The binder covers a surface of Mini-ribonuclease 3, a bacterial RNA-processing enzyme, where helices and neighboring loops meet the C-terminal tail. Leucines and a cysteine form a hydrophobic patch there, bordered by acidic residues and arginines. The binder is a nanobody of 119 residues, and numbering is sequential along each chain.

Target sequence: MRETGHSSADPRLLSPLTLAFLGDAVYELCARQRIVDEGNRPVNEMHRRTVSLVNAGAQSGAFERISELLTDEELAVYKRGRNANASSVPKHADIADYRRATGVEALFGYLYIKGEIDRINQLFELANCAGEG

Starting nanobody: QLQLVESGGGLVQPGGSLRLSCEASGFTVSDNVMGWYRQAPGKQRELVAFIHKSGKTNYADSVKGRFTISRDNAKNTVYLQMNSLRPEDTAIYYCAAYFKGRDTAEYYWGKGTPVTVSS

Predicted complex (target, then binder):
Amino acid sequence: MRETGHSSADPRLLSPLTLAFLGDAVYELCARQRIVDEGNRPVNEMHRRTVSLVNAGAQSGAFERISELLTDEELAVYKRGRNANASSVPKHADIADYRRATGVEALFGYLYIKGEIDRINQLFELANCAGEG
Amino acid sequence: QLQLVESGGGLVQPGGSLRLSCEASGFTVSDNVMGWYRQAPGKQRELVAFIHKSGKTNYADSVKGRFTISRDNAKNTVYLQMNSLRPEDTAIYYCAAYFKGRDTAEYYWGKGTPVTVSS
Repeated sequence: MRETGHSSADPRLLSPLTLAFLGDAVYELCARQRIVDEGNRPVNEMHRRTVSLVNAGAQSGAFERISELLTDEELAVYKRGRNANASSVPKHADIADYRRATGVEALFGYLYIKGEIDRINQLFELANCAGEG
Repeated sequence: QLQLVESGGGLVQPGGSLRLSCEASGFTVSDNVMGWYRQAPGKQRELVAFIHKSGKTNYADSVKGRFTISRDNAKNTVYLQMNSLRPEDTAIYYCAAYFKGRDTAEYYWGKGTPVTVSS
């Protein structure tokens, strides 16, 4: 995670779509780092594993696992992102998953601009734990 | 004021079982997300399992199917049942309470109970 990602811009003033734009990259970096930490693999396998963690359905499930762990401030940012994309959702996508994924990305973008790298890593770890099956 | 006391650790052979207990005082376990973490020598503390306020549970991939987190609200206690233990499970196990507020989130930690899995 890049420590020099601090910005002078107040992230509370950025649109939720701007936050999600950045958060998409932040969340993917977390996913890729986790896969790399698991060891060497063929590159095509690492790509497949990355997609399995960052697709809209996976991010929606990730939110479910961390929703009770968010501060009120963090939850508010998530909701802004979730609510921002109603008009741009593809007709045949699971709209709830797409919206929740945008909320997760907005949250991670927000935390990144705040410089909350430890919080990002904590939430990613908790979000990507296996549920009781 | 707040206190978490872990117990149940010890020495066990591979394939064996242990049950860890975490008795809480100063707060109610069912009102909080509760978890177990572990730290092996020379490594960072890592998540093992957590239980939501609703009772829903989540596990690290390395322990899923072998460990079970649970709680007994009448005793204000959280448990970790550890089955099919491996040498890689050797660590100090910590109980944690997760507190969150308006704009902060913090863990409160127990002092830990050591678990050694060895022939």

All structures and effects described here come from computation, not from experimental measurement. In the starting model, the nanobody's CDR2 lies against target R65, E68 and the tail, while CDR3 follows target L69 to E73 and reaches R119 and Q122. Each trial makes substitutions in the template, the best design so far, and is compared with it.

Trial 1 combines Y59T+Y107F. Y59 in CDR2 forms a backbone hydrogen bond with target A130, and Y107 in CDR3 rests against target Q122. The predicted effect is positive, and the pair enters the template. T59 only grazes target C129, while F107 contacts L126 as well as Q122. Binder H52 gains a hydrogen bond to target E68, and binder K64 loses one to G131. The added hydrophobic contact may help, but neither substitution can be credited alone.

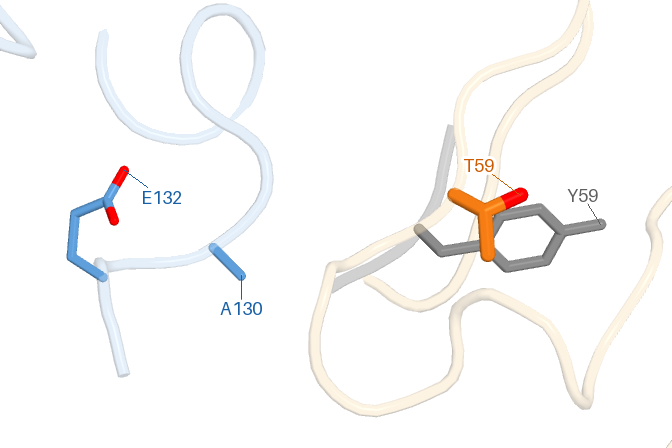
Y59T with the old side chain in gray, the new one in orange, and target A130 and E132 in blue. Only one of the repeated predictions is pictured each time, with dashes for its possible hydrogen bonds; the description keeps to bonds found in a majority of the models.

Trial 2 makes F50E in CDR2, where the phenylalanine lies against target L126 and C129. The variant is predicted to bind much more weakly and is set aside. No reliable model of the complex emerges, plausibly because a charged carboxylate cannot replace an aromatic ring on the hydrophobic patch.

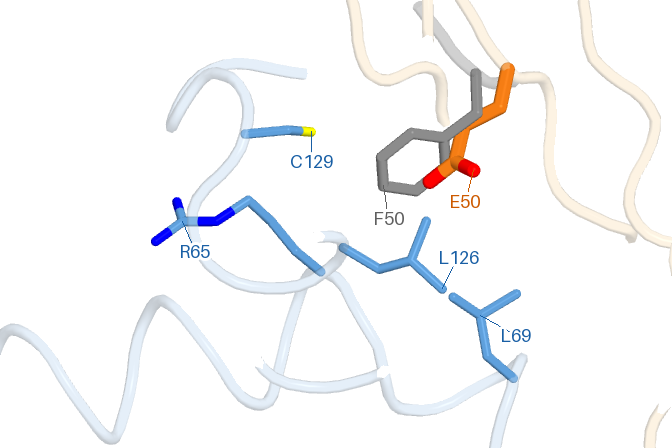
F50E with target R65, L69, L126 and C129.

In trial 3, Y98F removes the hydroxyl from a CDR3 tyrosine that touches target L69 and hydrogen-bonds to its backbone and to R119. Predicted binding is tighter, so F98 is carried forward. The ring keeps its contact with L69 without either hydrogen bond. Those bonds may not have repaid the cost of taking the hydroxyl out of water.

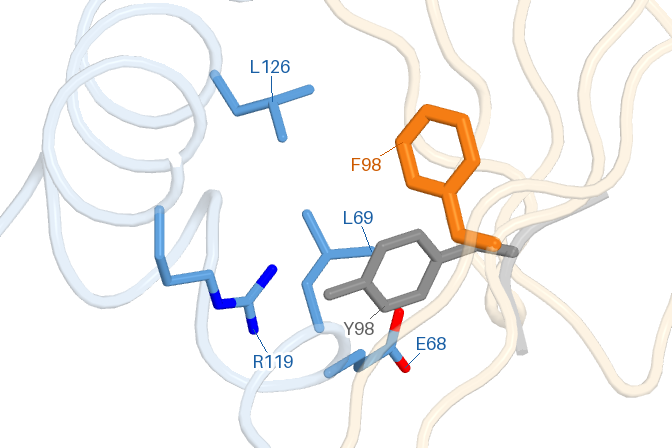
Y98F with target E68, L69, R119 and L126.

Trial 4 tests T59W. In the current template, T59 shares a backbone hydrogen bond with target A130. Predicted binding is essentially unchanged, and threonine stays. Tryptophan keeps the bond and spreads over target A130, G131 and E132, which suggests that covering more of the tail from here adds little.

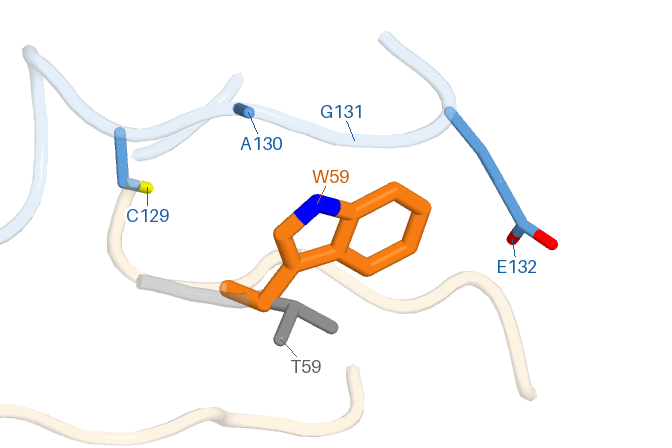
T59W beside target C129 to E132.

Trial 5 introduces T104E at a CDR3 residue that only brushes target T71. The predicted effect is neutral, leaving the template as it is. Glutamate makes the same marginal contact, so the position appears peripheral, although binder N58 loses its contact with target G131.

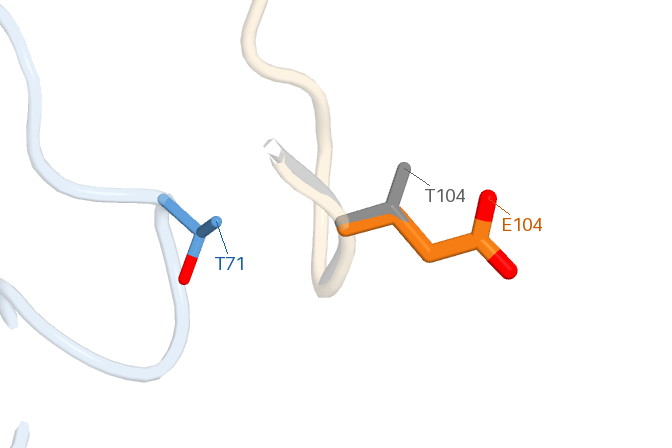
T104E near target T71.

In trial 6, H52A shortens a CDR2 histidine that leans on target R65 and hydrogen-bonds to E68. The variant is predicted to bind about as well as the template, which keeps H52. Alanine scarcely reaches E68, and along the target's tail binder K64 gains a contact as binder N58 loses one. The histidine's interactions seem dispensable.

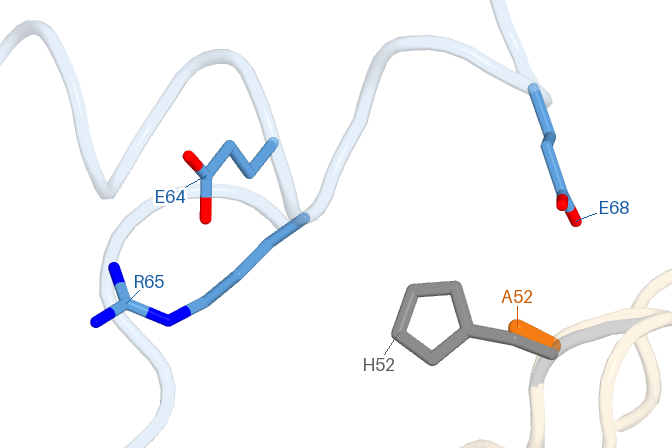
H52A with target E64, R65 and E68.

Trial 7 makes N58W in CDR2. The asparagine sits among target R65, C129, A130 and G131 and hydrogen-bonds to the A130 backbone. The predicted effect is strongly negative, and N58 remains. Tryptophan reaches target E64 but gives up C129 and the hydrogen bond. New contacts from binder H52 and a salt bridge from binder K56 to target E64 do not compensate, perhaps because the site needs a compact group that can bond to the tail.

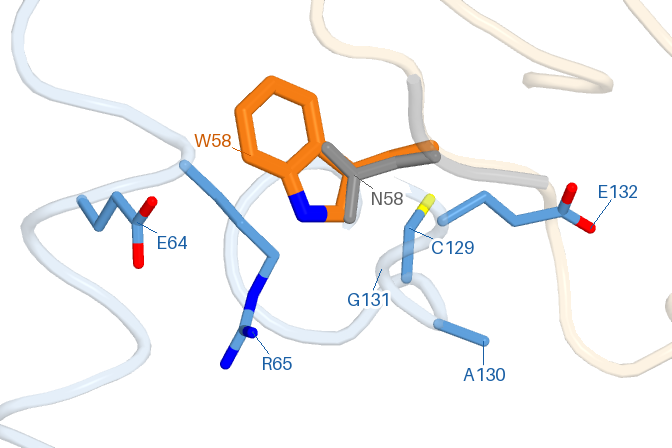
N58W with target E64, R65 and C129 to E132.

Trial 8 replaces the same asparagine, between target R65 and the tail, through N58T. This variant is predicted to bind more weakly and is not kept. Threonine touches only R65. Binder L47 loses target E125 and binder F50 loses C129, although binder D61 gains contacts with the tail. Both replacements lose the bond to A130, suggesting that the reach and geometry of the asparagine amide matter.

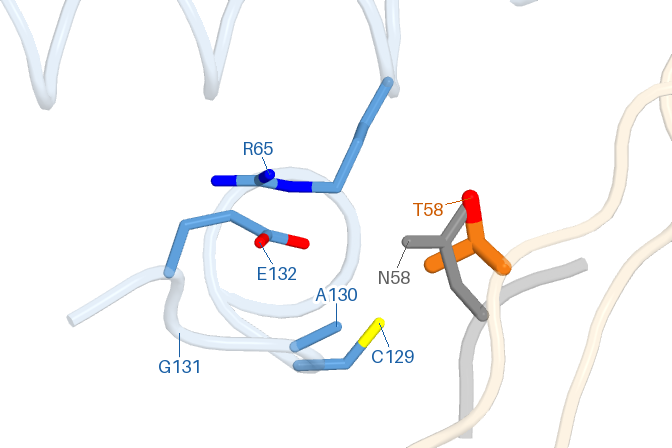
N58T with target R65 and C129 to E132.

Trial 9 tests D103L in CDR3, where aspartate lies against the likewise negative target E73. The predicted effect is positive, and L103 joins the template. Leucine preserves the contact with E73 without the charge, so relief of repulsion is the likely reason.

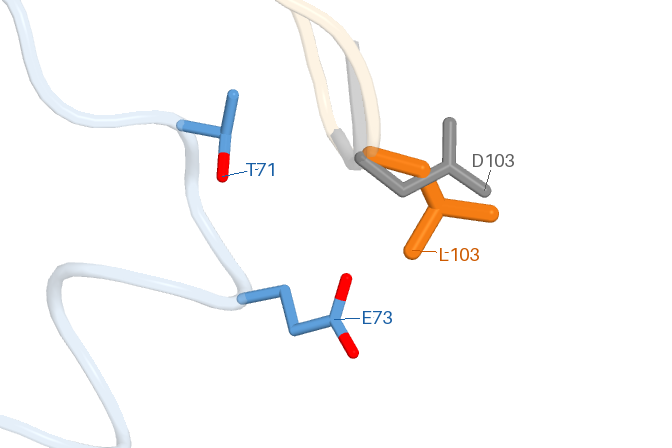
D103L with target T71 and E73.

In trial 10, K53N replaces a CDR2 lysine that rests on target E68 and hydrogen-bonds to it through its own backbone. Predicted binding is far weaker, and lysine stays. Asparagine keeps the bond but not the packing. Binder H52 and K100 now touch E68, while binder N58 loses a bond to target C129. A long, positive side chain probably suits this acidic edge better.

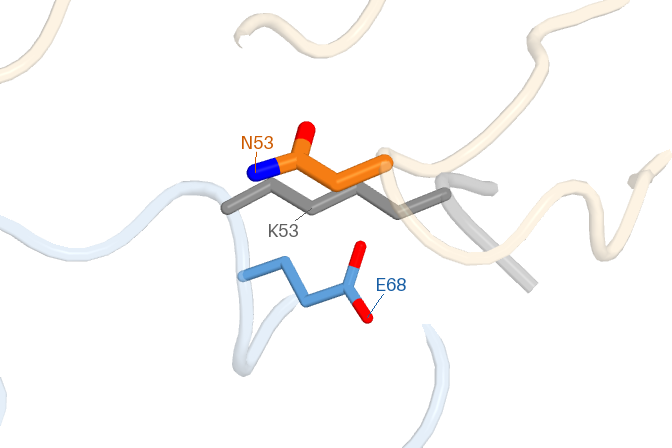
K53N beside target E68.

Trial 11 makes G101K at a CDR3 glycine whose backbone pairs with that of target D72. The predicted effect is negative, so the template is unchanged. Lysine loses the hydrogen bond and only skims T71 and D72. Glycine may permit a loop shape that is worth more than a positive charge near the aspartate.

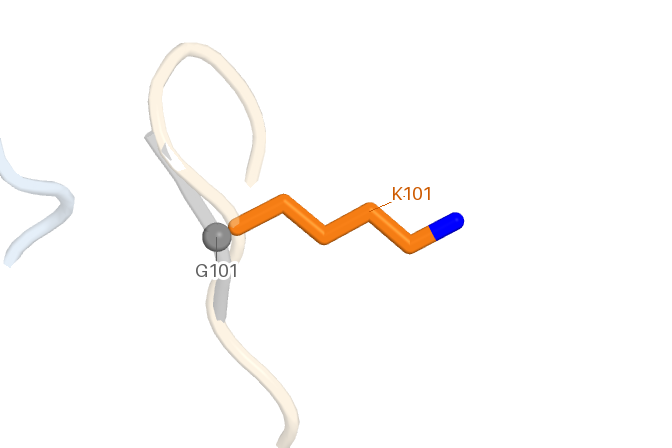
G101K, with no target residue close enough to be drawn.

Trial 12 introduces V33I in CDR1, where valine contacts target E68 and L69. The variant is predicted to bind much more weakly and is dropped. Isoleucine touches the same residues, so the contacts do not explain the result; there may be no room for the extra carbon.

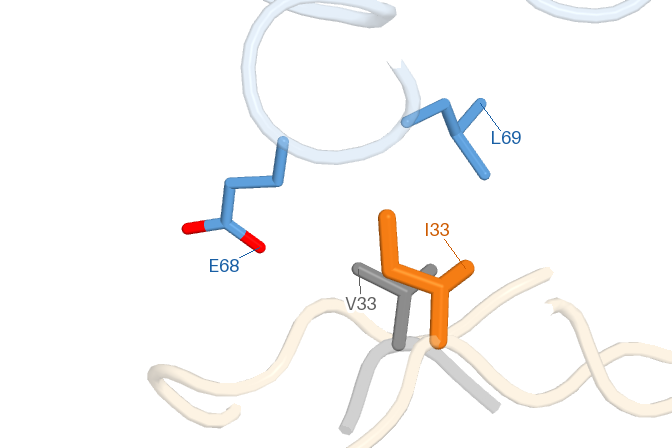
V33I with target E68 and L69.

In trial 13, A105F enlarges a CDR3 alanine that lightly touches target L69, T71 and R119. The predicted effect is strongly negative, and alanine is retained. Phenylalanine lies against L69, R119 and Q122. Binder N58 gains a hydrogen bond to target A130, but binder K100 loses one to the L70 backbone, hinting that the ring displaces CDR3.

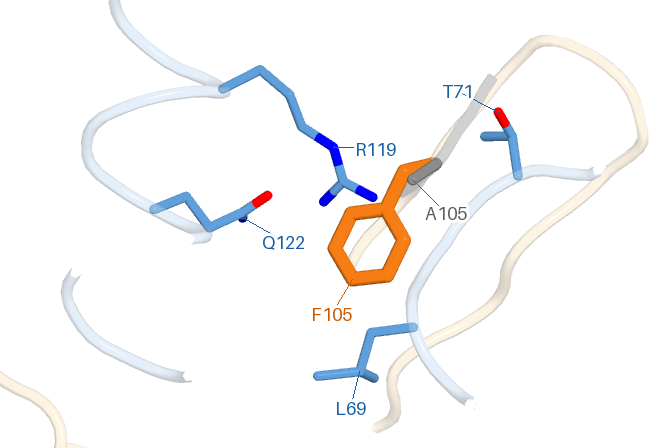
A105F with target L69, T71, R119 and Q122.

Trial 14 tests R102H. This CDR3 arginine rests on target D72 and pairs through its backbone with D72 and E73. Weaker binding is predicted, and R102 stays. Histidine still touches D72 and pairs with E73, but a different hydrogen bond replaces the backbone pairing with D72, and binder V33 loses contact with target E68. The original pairing may hold the loop in a better position.

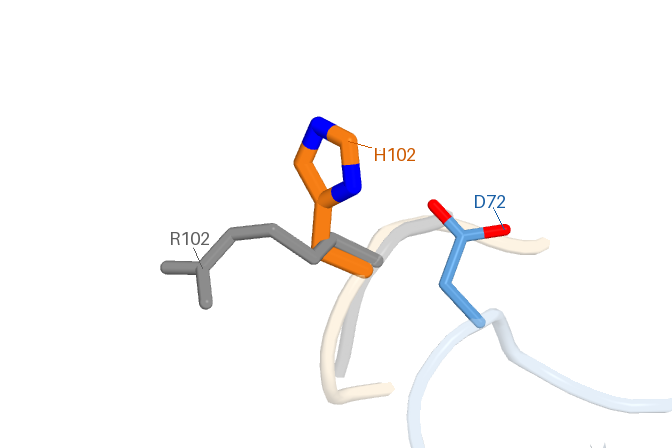
R102H beside target D72.

Trial 15 makes F107S, removing the ring that contacts target Q122 and L126. The variant is predicted to bind more tightly and becomes the template. Serine hardly reaches Q122, while binder N58 gains a hydrogen bond to the target's G131 backbone. Local contacts do not explain the gain, though a smaller residue may let the nanobody settle better elsewhere.

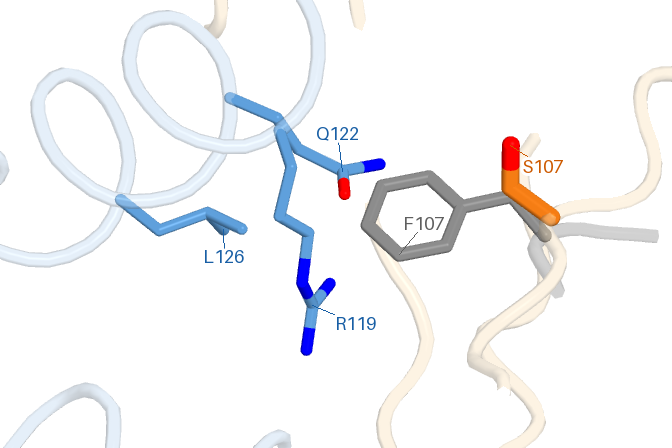
F107S with target R119, Q122 and L126.

Trial 16 combines H52K+T59Y in CDR2. H52 touches target R65 and hydrogen-bonds to E68, and the T59 backbone now pairs with target G131. The predicted effect is negative, and neither substitution is kept. K52 touches E68 and forms a salt bridge and a hydrogen bond with target E64. Y59 pairs with A130, which binder K64 also touches. Binder T57 and N58 lose their hydrogen bonds to the tail, a possible cause that cannot be assigned to either substitution alone.

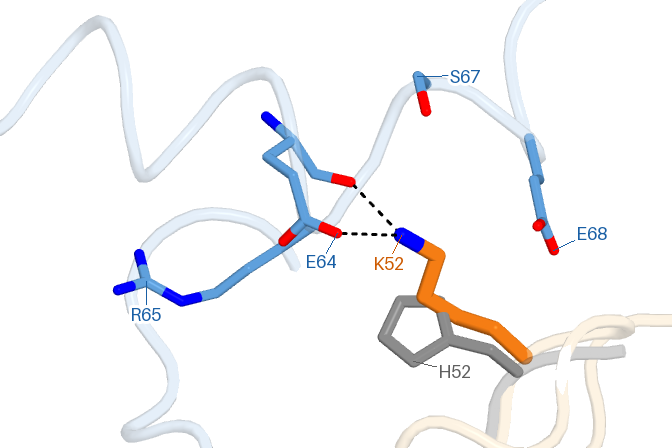
H52K with target E64, R65, S67 and E68.

In trial 17, F50T replaces the ring that now contacts target R65, L126 and C129. The variant is predicted to bind far more weakly, so F50 remains. Threonine makes only slight contact with L126, and binder T57 and N58 lose hydrogen bonds to the tail despite some new contacts nearby. Together with F50E, this suggests that the patch needs a large hydrophobic side chain.

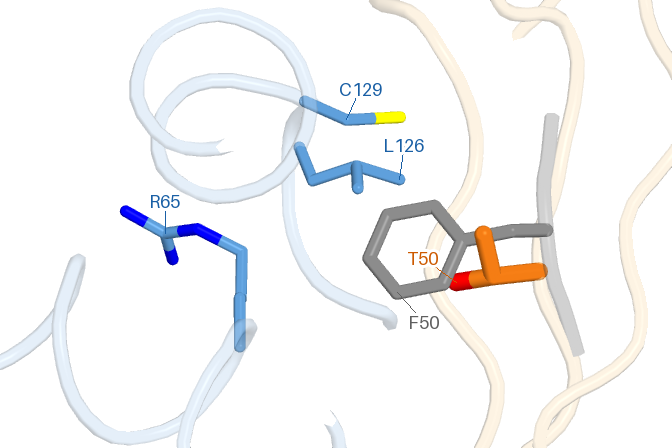
F50T with target R65, L126 and C129.

The best design overall is the template from trial 15, which differs from the start by Y59T+Y98F+D103L+Y107S. It is predicted to bind much more tightly than the starting nanobody, and its interface is modelled with confidence.

Final nanobody: QLQLVESGGGLVQPGGSLRLSCEASGFTVSDNVMGWYRQAPGKQRELVAFIHKSGKTNTADSVKGRFTISRDNAKNTVYLQMNSLRPEDTAIYYCAAFFKGRLTAESYWGKGTPVTVSS

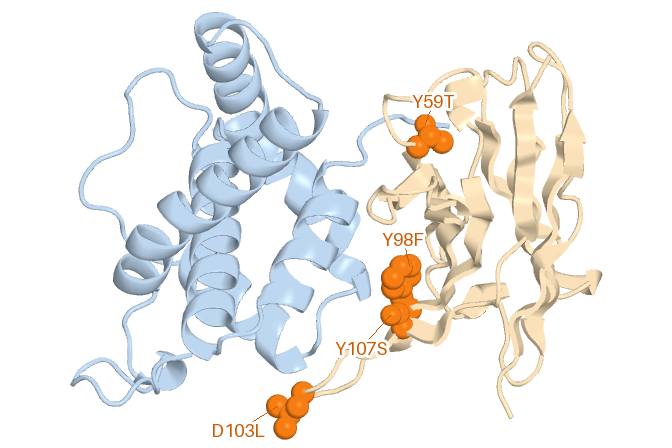
The final complex, with the target in pale blue, the binder in pale orange and the side chains that differ from the start as orange spheres.

Against this target, the predictions favor a closely fitted hydrophobic center: binder F50 on target L126 and C129, phenylalanine rather than tyrosine at binder position 98 on L69 and L126, and valine rather than isoleucine at position 33. Around it, they favor binder N58 bonding to the backbone of the target's tail, binder K53 against target E68, and binder G101 and R102 pairing with the backbone of target D72 and E73. An uncharged leucine at binder position 103 suits the neighboring target E73, and small side chains are preferred at binder positions 105 and 107. Positions 52, 59 and 104 each tolerate the single substitution tested.

The predictions argue against a charged or small polar residue at position 50, an acid facing target E73, and added bulk at positions 33, 58, 101 or 105. Extra contacts and new salt bridges do not by themselves improve predicted binding, particularly when hydrogen bonds to the target's backbone are lost in exchange.